Biochemist: The target is a stress-response A/B barrel domain-containing protein from Pseudomonadota.

Target sequence: MLKHIVMWKLKEHAEGADKASNAQKLKVMLDACSALVPGILKFEVALAQPGLEATYDVILYAEFASREVLDAYQEHPDHIKIKPFVGAIREARQCMDYEI

Starting minibinder: SARRRRNLVELIRKIEPFFDDPATKDAFRRAAQAVQNRDFRAADNIAQAFAAEVKRERRERGGGAADAEMTAEEQILDFFFSVIFIQLQWFLPQ

The two are predicted to dock like this:
Amino acid sequence: MLKHIVMWKLKEHAEGADKASNAQKLKVMLDACSALVPGILKFEVALAQPGLEATYDVILYAEFASREVLDAYQEHPDHIKIKPFVGAIREARQCMDYEI
Amino acid sequence: SARRRRNLVELIRKIEPFFDDPATKDAFRRAAQAVQNRDFRAADNIAQAFAAEVKRERRERGGGAADAEMTAEEQILDFFFSVIFIQLQWFLPQ
């Protein structure tokens, strides 16, 4: 099982919208990718919440059955389609993949 | 399945508030209602017709010889139409 953790820090304004609007758009787009390929075992997207510490704005926590499933997810046409928007709105990205 | 239908309705209804344009909002509302009513052909027709209109407007903005670059709004629409069409395939014969 492969764990895939990504955090994004968003620009305050990008693509004609503020950070809160872009975070919500990113969450809905990522949630729509939650079943793109067989073998996605867990797929959680959260926004920074008032009253909880967060140095980043959006997190994805996902579990994949194998490295091949992760690769198929990342190469899926619908996942590729979101990359231009994500790149335009993000200020920073952190990622960690690990197996247990 | 009933779960797949409900998930698709929920997705379309979450997308609609991202857009200010009344025609875009109306298209998503009508498509969601069609999926809710199990009229998957009507939902597909609504989505296809609106996707074609977005593409036509982009082509006109580019002067007809080539399509203009997609705006952020058009990129989001393109992504969600792709997802919606794939999910509708579960209910429609090829």

Structural biologist: Every structure and binding effect here is computed, not measured.

Biochemist: Binder D78, on helix 4, forms a salt bridge with target K81. Does the D78G variant hold on more tightly?

Structural biologist: Seemingly not; its predicted grip loosens sharply, and no reliable pose emerges. Glycine removes the charge and probably destabilizes the helix too.

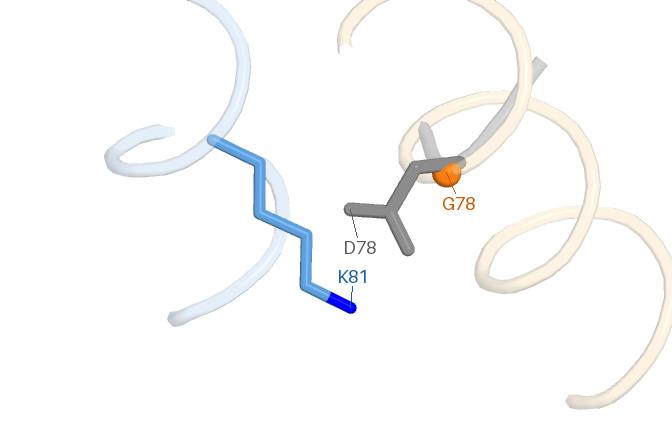
D78G beside target K81, with the old side chain gray, the new residue orange and the target blue. Throughout, dashed lines are the polar contacts of just the one model drawn; the text follows the consensus of the predictions, so the two can differ.

Biochemist: Binder V83, on helix 4, rests against target A32. Evaluate V83F against the baseline.

Structural biologist: It probably underperforms by a wide margin, with no dependable placement on the target. The ring may be too bulky for the space valine occupies.

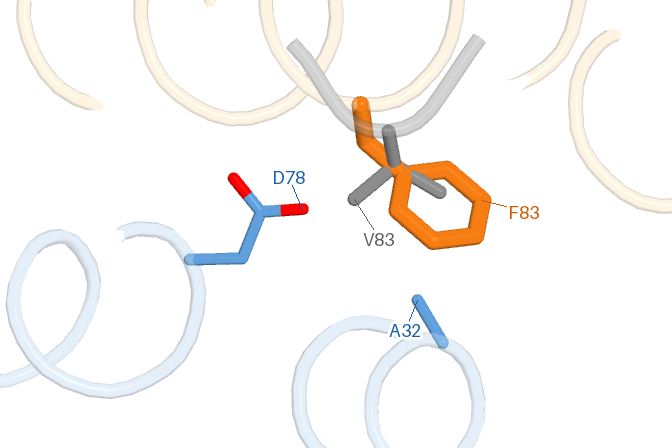
V83F with target A32 and D78.

Biochemist: Binder F79, also on helix 4, nestles among target M29, A32, C33, D78, K81 and I82. Does F79N improve or worsen binding?

Structural biologist: It is predicted to worsen it greatly, leaving the pose uncertain. Small, polar asparagine is presumably a poor filler for this largely hydrophobic pocket.

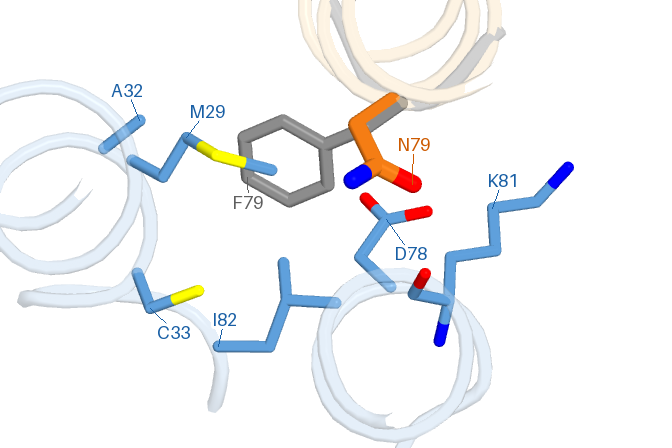
F79N laid onto the baseline pose, with target M29, A32, C33, D78, K81 and I82.

Biochemist: Back at binder D78, the partner of target K81, does D78M tighten the hold?

Structural biologist: Apparently not; the modelled hold is far weaker, with no settled pose. Methionine suits helices yet fares badly, as glycine does, which suggests that the negative charge matters.

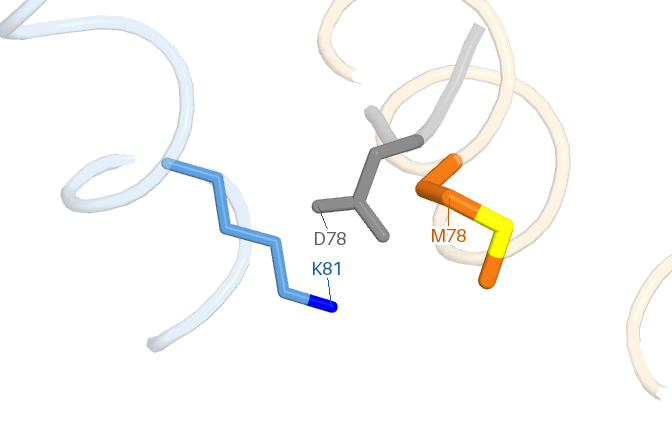
D78M with target K81.

Biochemist: Binder F80, on helix 4, lies against target V28 and M29. How does F80S compare with the baseline?

Structural biologist: It probably falls far short, and no convincing complex forms. Serine would likely leave those hydrophobic side chains uncovered.

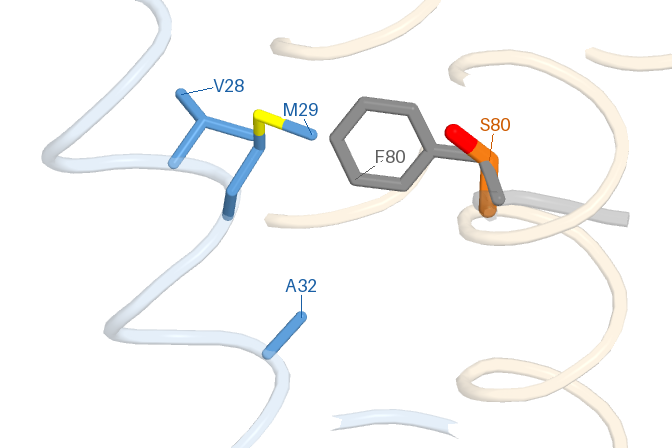
F80S with target V28, M29 and A32.

Biochemist: Binder P17, in helix 1, makes no consistent contact with the target. Can you tell me whether P17A helps or hurts?

Structural biologist: It hurts predicted binding badly, and the pose becomes unreliable. The contacts don't explain this; proline may shape the helix in a way that positions its neighbours.

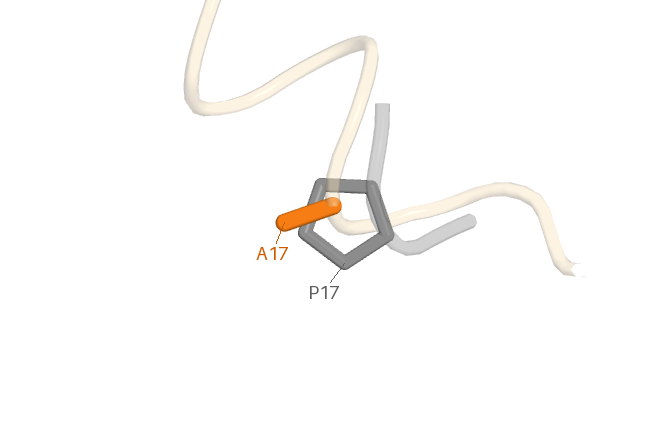
P17A laid onto the baseline pose, with no target residue near enough to draw.

Biochemist: Next door, binder F18 touches target Q24, K25 and V28. Does the F18L variant grip more tightly?

Structural biologist: Seemingly yes; its predicted grip is much firmer, and it becomes the baseline. Leucine keeps the same partners, while binder A72 gains contact with target F85. The smaller side chain may let the whole binder seat better.

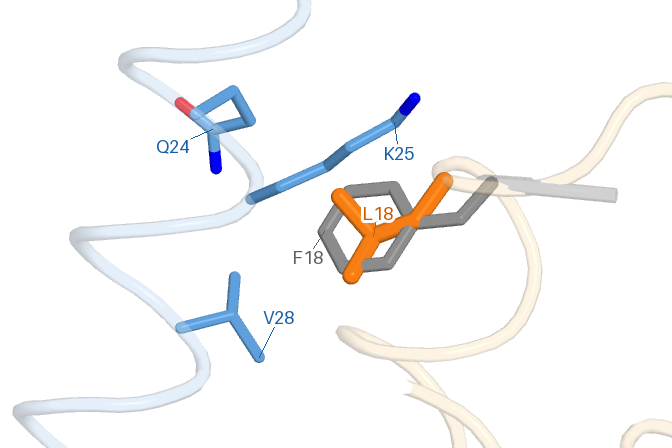
F18L with target Q24, K25 and V28.

Biochemist: With L18 in place, evaluate F79L, which replaces the binder's ring in the pocket around target M29 and I82.

Structural biologist: It probably underperforms the baseline severely, with no trustworthy pose. Leucine is hydrophobic too, so the pocket seems to need phenylalanine's size or flat shape as well.

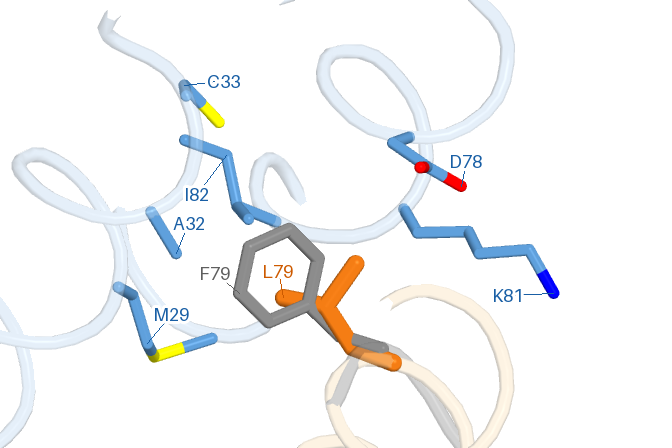
F79L laid onto the baseline pose, with target M29, A32, C33, D78, K81 and I82.

Biochemist: Binder I15, on helix 1, only grazes target V28. Does I15H improve or worsen binding?

Structural biologist: It worsens predicted binding considerably, and the binder finds no clear placement. So faint a contact hardly explains that; isoleucine may support the binder's own core.

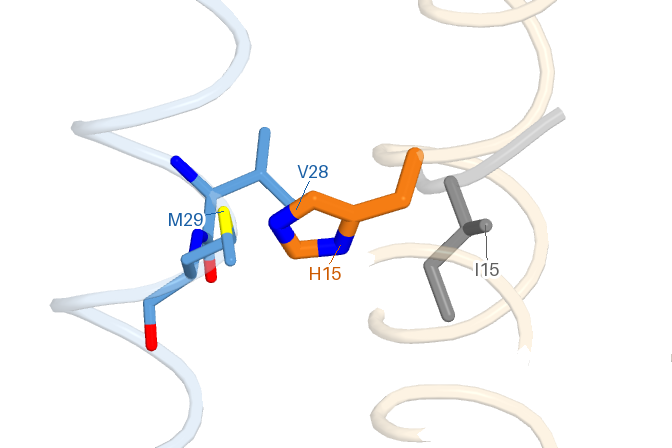
I15H laid onto the baseline pose, with target V28 and M29.

Biochemist: Binder I76, on helix 4, sits against target M29 and F85. Does I76L give a tighter hold?

Structural biologist: Seemingly yes; the computed hold improves, and the mutation joins the baseline. Leucine keeps both partners and reaches target K25. Elsewhere, binder K14 gains a salt bridge with target D31 and binder V83 settles against target A32, while binder F79 loses target K81. Branching farther from the backbone may fit this surface better.

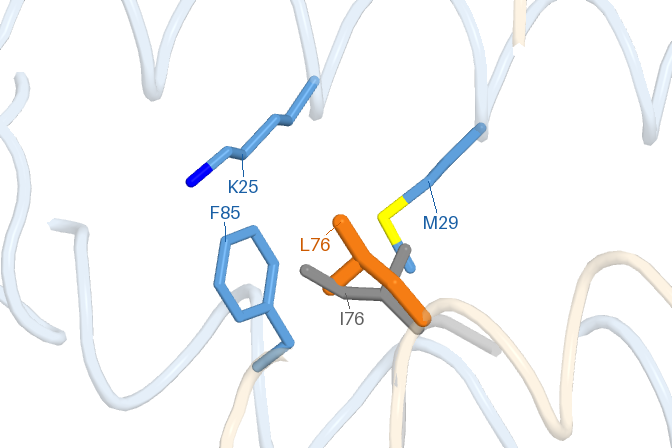
I76L with target K25, M29 and F85.

Biochemist: Binder L11, on helix 1, contacts target A32. Weigh L11Y against the new baseline.

Structural biologist: It probably does far worse. Tyrosine touches target V28 and A32 and hydrogen-bonds to the V28 backbone. However, binder K14 loses target V28 and D31, and binder A72 loses target F85. The larger ring may gain its contacts by pushing other parts of the interface apart.

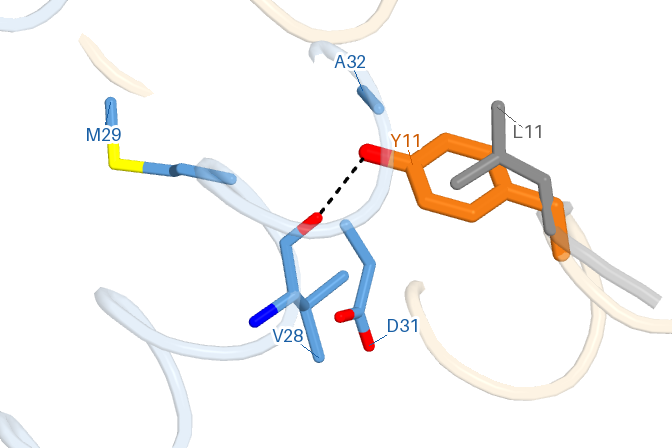
L11Y with target V28, M29, D31 and A32.

Biochemist: Binder F79 now touches target M29, A32, C33, D78 and I82. Does F79M help or hurt?

Structural biologist: It is expected to hurt binding greatly, and no firm pose appears. A flexible chain apparently cannot stand in for the rigid ring.

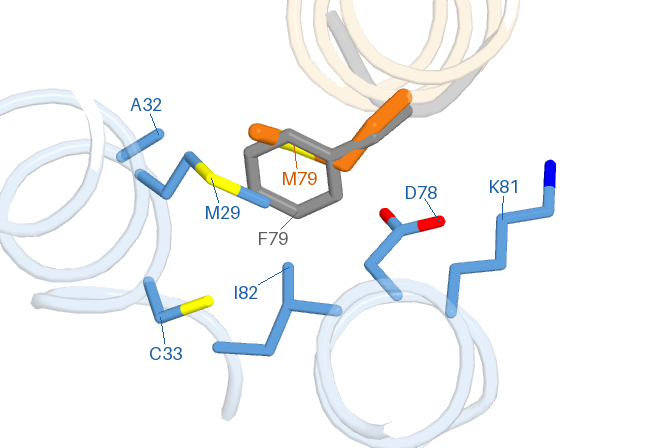
F79M laid onto the baseline pose, with target M29, A32, C33, D78, K81 and I82.

Biochemist: Binder F80 covers target V28 and M29. Does the F80L variant hold on better?

Structural biologist: Seemingly not; its predicted grip slackens drastically, leaving the pose unresolved. With both serine and leucine faring poorly, this patch likely wants a broad aromatic face.

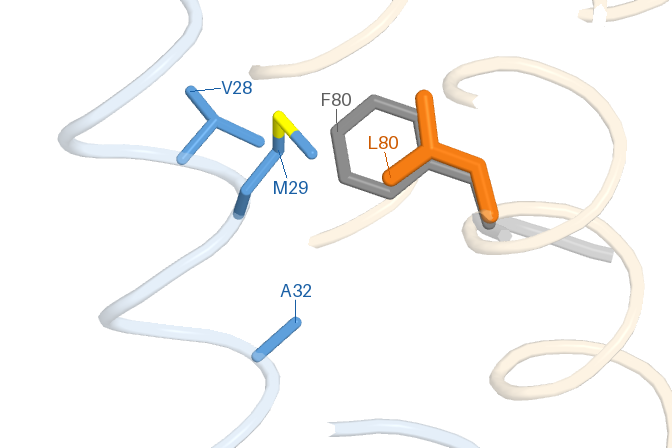
F80L with target V28, M29 and A32.

Biochemist: Binder I86, on helix 4, just brushes target H76 and D78. Evaluate I86R for this step.

Structural biologist: It probably outperforms the baseline, and it is carried forward. Arginine lies against target H76 and forms a salt bridge with target D78, so its reach and charge plausibly explain the gain. Binder Q75 adds a hydrogen bond to the backbone of target F85, and binder D78 and F79 both gain packing against target K81. The bridge from binder K14 to target D31 is lost.

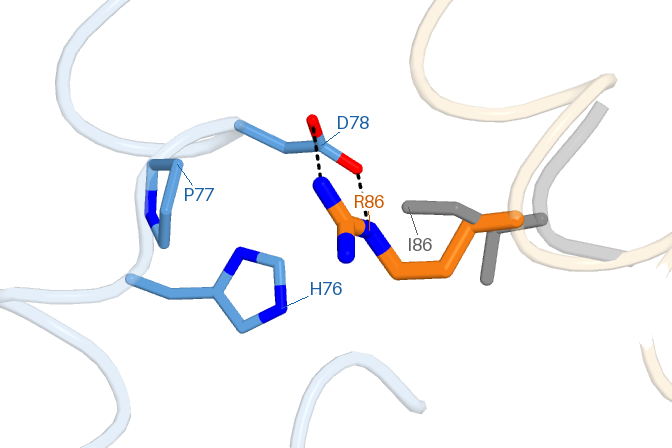
I86R with target H76, P77 and D78.

Biochemist: Binder F79 again touches target K81 along with the rest of its pocket. Does F79H improve or worsen binding?

Structural biologist: It worsens modelled binding severely, with no credible pose. Histidine offers a flat ring, but probably one too small and polar for this site.

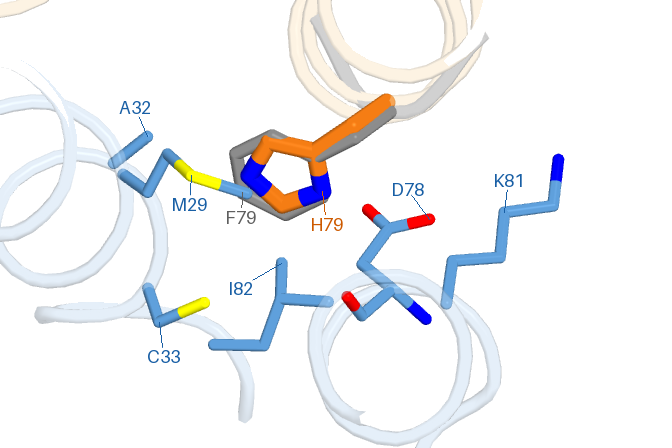
F79H laid onto the baseline pose, with target M29, A32, C33, D78, K81 and I82.

Biochemist: Binder Q75, on helix 4, has that hydrogen bond to the backbone of target F85. Does Q75L strengthen the grip?

Structural biologist: Seemingly not; the predicted grip stays similar, so the baseline keeps glutamine. Leucine trades the hydrogen bond for packing against target P84 and F85, perhaps a roughly even exchange.

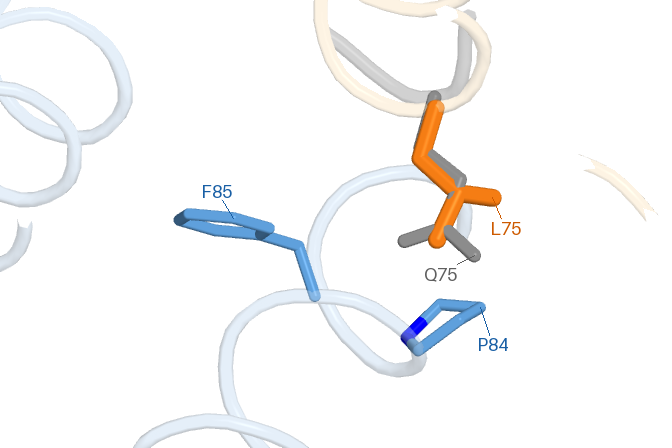
Q75L with target P84 and F85.

Biochemist: Binder L76 spans target K25, M29 and F85. How does L76A measure up to the baseline?

Structural biologist: It probably underperforms. Alanine retains only target F85. Binder Q75 gains packing against target P84 and F85, but binder L11 and V83 lose target A32, and binder K14 loses target V28. Leucine's bulk likely helps keep both binder helices seated.

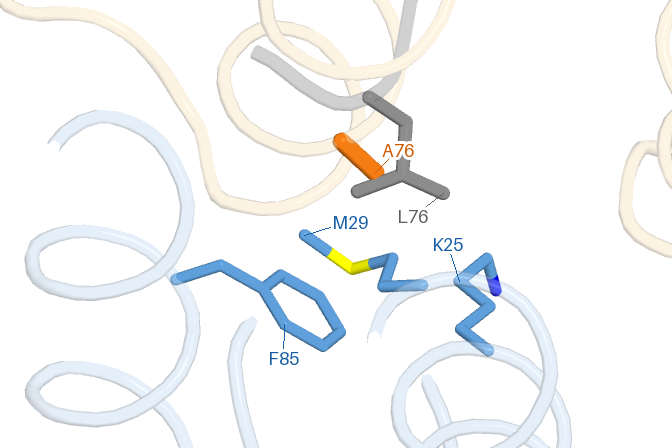
L76A with target K25, M29 and F85.

Biochemist: Which design ranks highest overall?

Structural biologist: F18L/I76L/I86R, which is predicted to bind far better than the start and has a confidently modelled interface.

Its sequence: SARRRRNLVELIRKIEPLFDDPATKDAFRRAAQAVQNRDFRAADNIAQAFAAEVKRERRERGGGAADAEMTAEEQLLDFFFSVIFRQLQWFLPQ

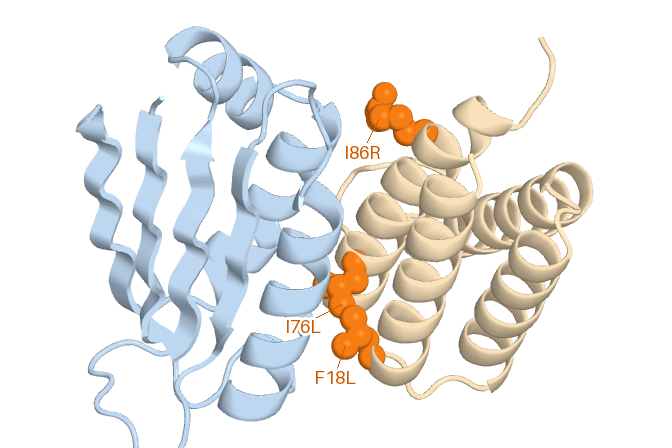
The whole final complex, with the target pale blue, the binder pale orange and the F18L/I76L/I86R side chains as orange spheres.

Biochemist: So what does this target want from a binder?

Structural biologist: The predictions favor a hydrophobic centre on binder helix 4. Binder F79 fills the pocket around target M29, A32, C33 and I82, and binder F80 covers target V28 and M29; neither tolerates any replacement tried. Around them, medium-sized nonpolar side chains are preferred: leucine at binder positions 11, 18 and 76, and valine at 83.

They also favor complementary charges beside that centre, with binder D78 facing target K81 and binder R86 facing target D78, which also hydrogen-bonds to binder S82. Binder position 75 accepts either glutamine or leucine.

On the binder, the predictions argue against large rings at 11 or 83, trimming 76 to alanine and removing the charge at 78. They also favor keeping I15 and P17, even though those residues make little or no contact with the target.